# Fitting an antibody to a mixed surface of charge and grease

An exposed hydrophobic patch invites a binder, but charged neighbours complicate the job: cover the patch and they may lose their water without gaining a partner. That is the problem at this site on a cytosolic protein from Borreliaceae. Strands and loops put leucine and phenylalanine near aspartates and an arginine, while a helical stretch mixes more hydrophobic side chains with lysines.

The target sequence: MKEYYSLDLIFFSFNDNLIDRGILEYSTEPNIMAKASTEDRNFPIPSFRDPRTVVHIFDLEVSKGSFDYKLLTKLSNEQFYGNLSKAQKLKRLVFNDQMGLKIISNSAFFAEIPTRKYSADNDTVKFTIHAINCDVEKAS

The starting antibody Fv: VH: QVQLVQSGAEVKKPGASVKVSCKAFGYISSRDLIHWVRQAPGQGLEWVGWIYLGFGETKYAQKFQGRVTMTRDTSISTAYMELSRLRSDDTAVYYCARERRDRPHEIIDVWGQGTMVTVSS VL: DIQMTQSPSSVSASVGDRVTIACRASQDVDDEVNWYQQRPGKAPQLLIYAADNLESGVPSRFSGSGSGTDFTLTINSLQPEDFATYYCQQTEFSPPTFGGGTKLEIK

Residues are numbered sequentially along each chain, not by an antibody convention. Binder residues are labelled heavy or light. At the outset, the heavy chain mostly covers the target's strands and loops, and the light chain faces the helical stretch.

Each mutant is made from the template, meaning the best design so far, and compared with it. The structures and binding effects, however plausible, are computed and not measured.

## 1. Heavy Arg101Lys

Built from the template, the heavy Arg101Lys mutant is predicted to be a far weaker binder. In CDR-H3, the arginine lies against target Leu18 and Asp20, hydrogen bonding to the backbone of the first and forming a salt bridge with the second, despite the like charge of target Arg21 nearby.

With lysine, the complex cannot be placed reliably. Positive charge alone seems insufficient, perhaps because lysine lacks arginine's flat, branched array of hydrogen bond donors. The template keeps arginine.

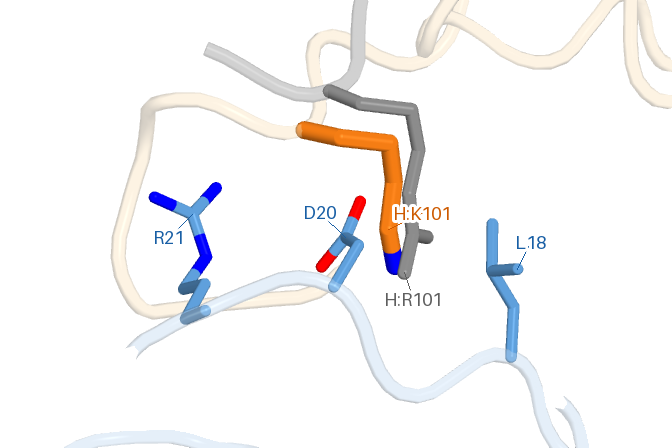
Heavy Arg101Lys, with the old side chain in gray, the new one in orange, and target Leu18, Asp20 and Arg21 in blue. Each close-up shows one of several predicted models, with close polar atoms joined by dashes; only those that persist from model to model count as bonds in the text.

## 2. Heavy Arg31Met

Against the template, heavy Arg31Met loses heavily on predicted affinity. This CDR-H1 arginine only grazes target Leu9, Ile10 and Asp20, yet replacing it leaves no dependable binding geometry. Such light contacts do not explain so large a loss, though attraction to the acidic target Asp20 may contribute. Arginine stays.

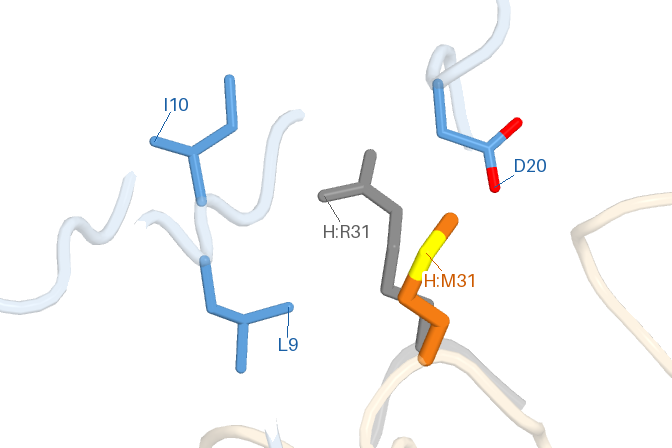
Heavy Arg31Met, laid onto the template's pose, near target Leu9, Ile10 and Asp20.

## 3. Heavy Ser30Ala

When it comes to heavy Ser30Ala, modelled binding stays about where it is. The CDR-H1 serine just brushes target Leu9, whereas alanine rests against it. A methyl group suits a leucine neighbour, but the added contact is apparently too small to matter, and the mutation is not kept.

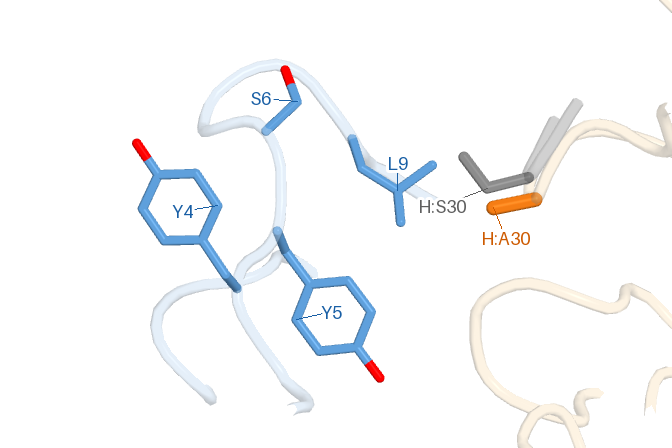
Heavy Ser30Ala with target Tyr4, Tyr5, Ser6 and Leu9.

## 4. Heavy Tyr52His

If heavy Tyr52His is tested, it is expected to come out ahead of the template. The CDR-H2 tyrosine touches target Leu9, Phe11 and Leu18 and hydrogen bonds to the backbone of target Ile10. Histidine retains only the packing with target Phe11 and Leu18.

The contacts alone do not account for the gain. One possibility is that the smaller ring fits here with less strain. Heavy His52 joins the template.

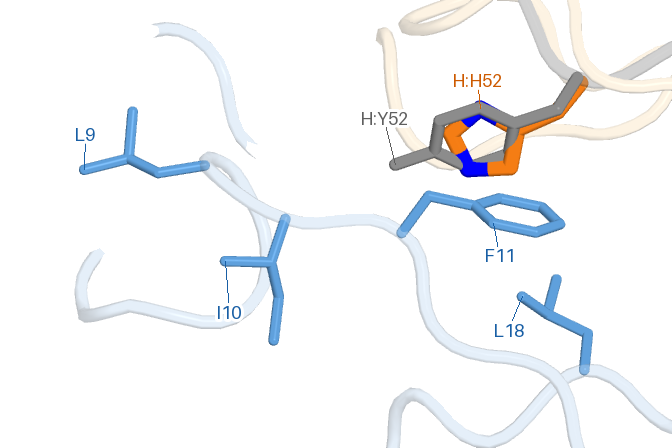
Heavy Tyr52His among target Leu9, Ile10, Phe11 and Leu18.

## 5. Heavy Phe55Gln

As a result of heavy Phe55Gln, predicted affinity is lost. This CDR-H2 ring spans target Leu9, Ile10 and Phe11 as well as target Asn96, Asp97 and Gln98. Glutamine still meets target Leu9, Phe11 and Asn96, and adds a hydrogen bond to the backbone of that leucine. The bond may not repay the cost of taking an amide out of water beside hydrophobic residues. Phenylalanine remains.

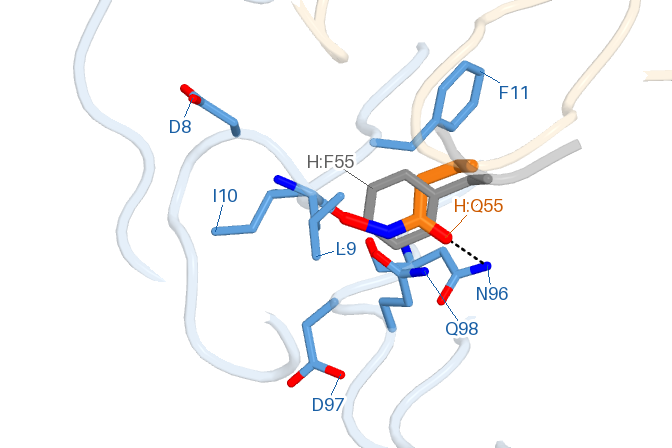
Heavy Phe55Gln with target Asp8 through Phe11 and Asn96 through Gln98.

## 6. Heavy Glu106Leu

For computed binding, heavy Glu106Leu is essentially inconsequential. The CDR-H3 glutamate leans on target Phe67, while leucine gives up that contact and only skims target Arg21. Offering a hydrophobic side chain near an aromatic ring does not ensure that they meet. The template is unchanged.

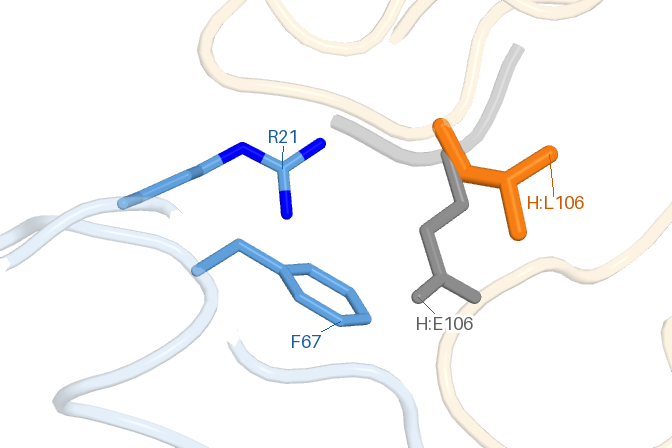
Heavy Glu106Leu near target Arg21 and Phe67.

## 7. Light Phe93Tyr

The light Phe93Tyr mutant is predicted to bind neither more strongly nor more weakly than its template. In CDR-L3, either ring lies against target Lys74. The added hydroxyl finds no evident partner, and phenylalanine is retained.

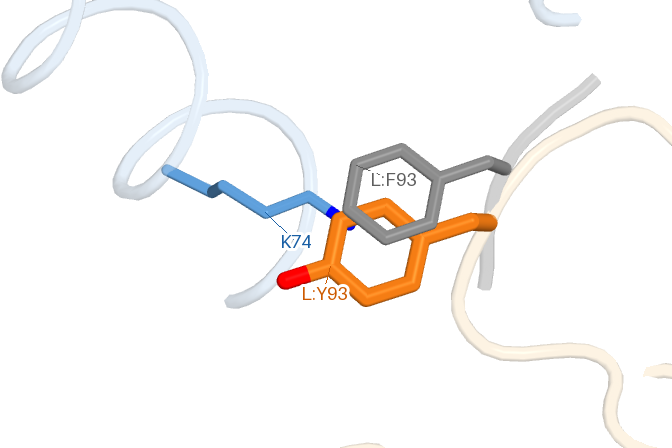
Light Phe93Tyr beside target Lys74.

## 8. Heavy Glu106Asn

Against the template, heavy Glu106Asn wins on predicted affinity. Asparagine preserves the contact with target Phe67 and adds a hydrogen bond to target Arg21. Elsewhere, light Phe93 now reaches target Leu71 and Leu75, and light Ser94 hydrogen bonds to the backbone of target Asp16.

Leucine also removes the negative charge, without benefit, so the likelier cause is a short polar side chain that helps the wider interface settle. Heavy Asn106 is carried forward.

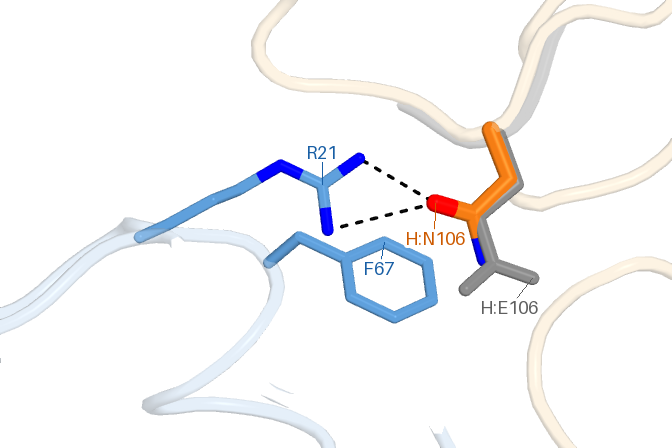
Heavy Glu106Asn with target Arg21 and Phe67.

## 9. Heavy Arg101Asn

With heavy Arg101Asn, modelled binding gets much worse. Arginine's salt bridge to target Asp20 and hydrogen bond to the target Leu18 backbone give way to a complex with no trustworthy arrangement. Asparagine has neither the reach nor the charge. Together with the lysine result, this suggests a need for arginine's guanidinium group itself, which the template keeps.

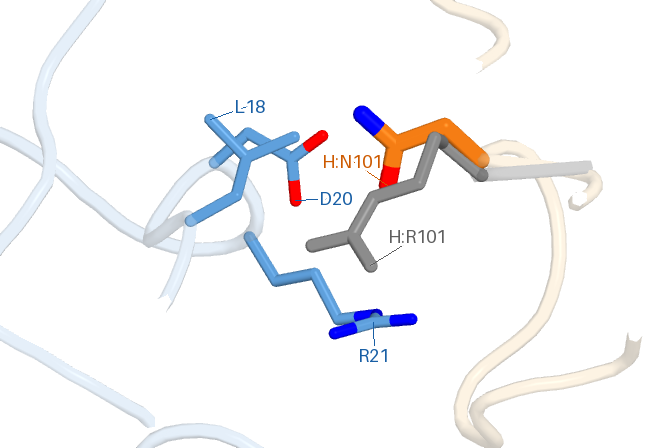
Heavy Arg101Asn, laid onto the template's pose, near target Leu18, Asp20 and Arg21.

## 10. Heavy Asn106Val

Put to the test, heavy Asn106Val is expected to finish far behind the template. Valine still touches target Phe67, but its side chain cannot hydrogen bond to target Arg21. The backbone of heavy His105 also loses its bond to that arginine, and light Phe93 lets go of target Leu71 and Leu75.

Beyond the missing amide, valine's branching close to the backbone may distort CDR-H3 in a way that leucine does not. Asparagine stays.

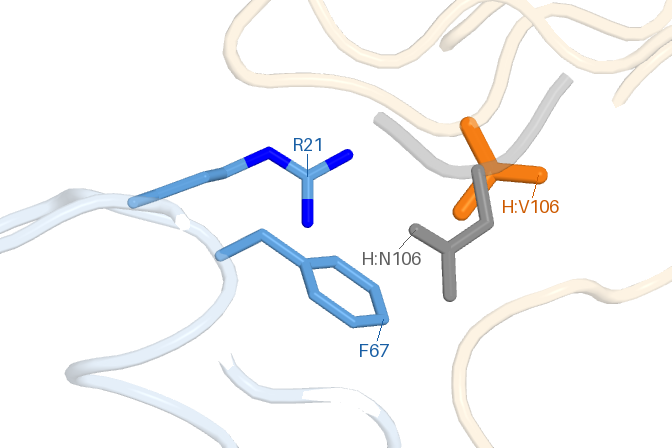
Heavy Asn106Val beside target Arg21 and Phe67.

## 11. Light Asp31Asn

With light Asp31Asn, predicted affinity is neither gained nor lost. The CDR-L1 aspartate forms a salt bridge with target Lys70, which the neutral amide hardly contacts. Acidic neighbours, light Asp30 and Glu32, may make this particular bridge dispensable. The template keeps aspartate.

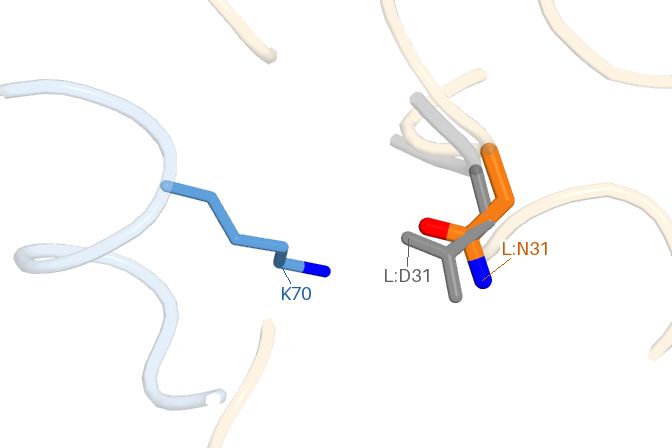
Light Asp31Asn near target Lys70.

## 12. Light Glu92Leu

For computed binding, light Glu92Leu is beneficial. The CDR-L3 glutamate forms a salt bridge with target Lys74. Leucine trades it for packing against target Phe67, Lys70, Leu71 and Lys74, while light Asp30 and Glu32 gain packing with target Lys70.

Lysine carries a long hydrocarbon stem beneath its charge, so this helical face can act as a hydrophobic patch. Covering it is probably worth more than the lost ion pair. Light Leu92 enters the template.

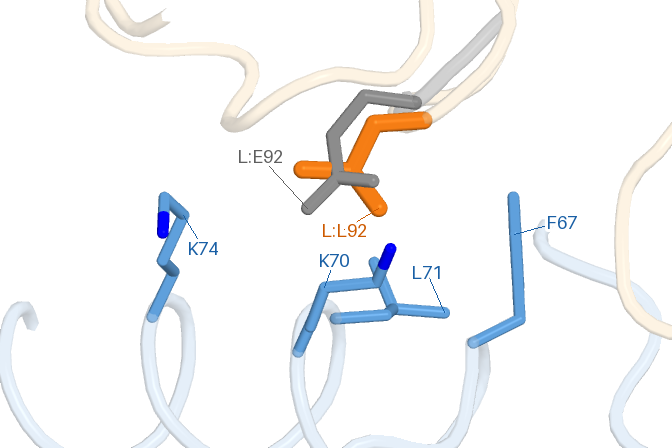
Light Glu92Leu with target Phe67, Lys70, Leu71 and Lys74.

## 13. Heavy Phe55Ala

Made from this template, the heavy Phe55Ala mutant is predicted to be about as strong a binder. The ring's broad footprint shrinks to target Phe11 and Gln98, so the contacts do not explain the tie. Glutamine's loss may reflect polarity more than the missing ring, although that comparison uses an earlier template. Phenylalanine is kept.

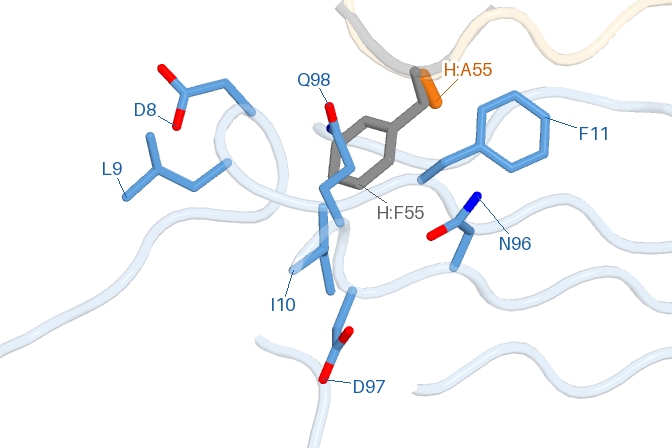
Heavy Phe55Ala with target Asp8 through Phe11 and Asn96 through Gln98.

## 14. Light Phe93Tyr

Against the current template, light Phe93Tyr again ties on predicted affinity. Phenylalanine now contacts target Leu71, Lys74 and Leu75, and tyrosine holds on to all but Leu71. Either aromatic ring appears adequate, and the template is unchanged.

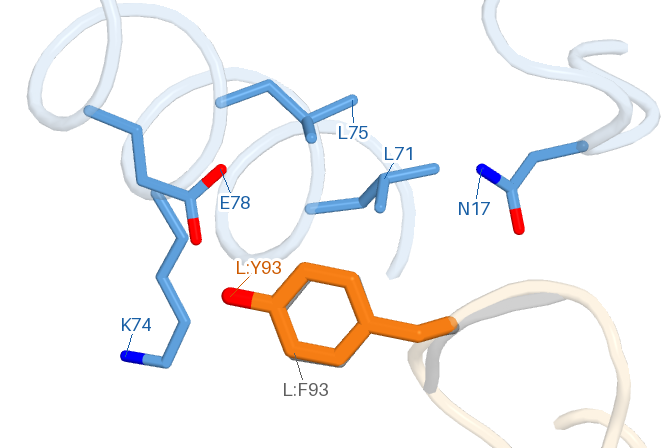
Light Phe93Tyr among target Asn17, Leu71, Lys74, Leu75 and Glu78.

## What this target wants

The best design carries heavy Tyr52His + heavy Glu106Asn + light Glu92Leu. It is predicted to bind far better than the start, and its interface is modelled with confidence.

Its sequence: VH: QVQLVQSGAEVKKPGASVKVSCKAFGYISSRDLIHWVRQAPGQGLEWVGWIHLGFGETKYAQKFQGRVTMTRDTSISTAYMELSRLRSDDTAVYYCARERRDRPHNIIDVWGQGTMVTVSS VL: DIQMTQSPSSVSASVGDRVTIACRASQDVDDEVNWYQQRPGKAPQLLIYAADNLESGVPSRFSGSGSGTDFTLTINSLQPEDFATYYCQQTLFSPPTFGGGTKLEIK

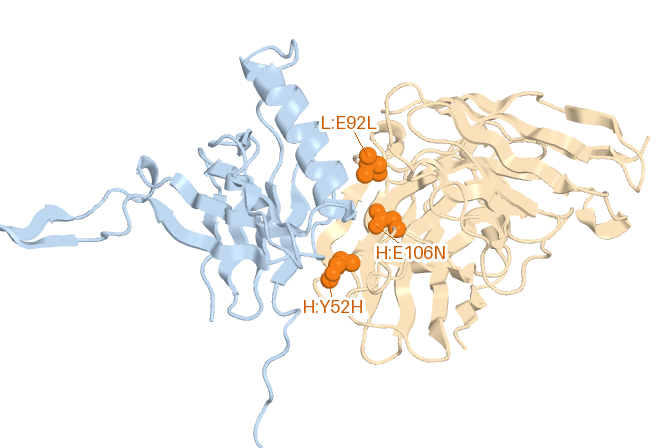
The final complex, with the target in pale blue, the binder in pale orange, and side chains that differ from the start as orange spheres.

The predictions favor arginine at heavy 31 and heavy 101, facing the target's acidic loop residues. In the final model both form salt bridges with target Asp20, and heavy Arg31 also pairs with target Asp8. Every replacement tried, even lysine at heavy 101, is predicted to be very costly.

They also favor histidine over tyrosine at heavy 52, against target Phe11 and Leu18, and a short amide at heavy 106 that can bond to target Arg21 while touching target Phe67. On the helical face, the preference is for leucine at light 92 beside an aromatic ring at light 93, leaving the CDR-L1 acids to pair with the target's lysines.

Heavy 30 and light 31 tolerate the modest changes tried, and heavy 55 accepts alanine despite its ring's broad contacts. Besides losing either arginine, the changes to avoid, on these predictions, are glutamine at heavy 55 and valine at heavy 106.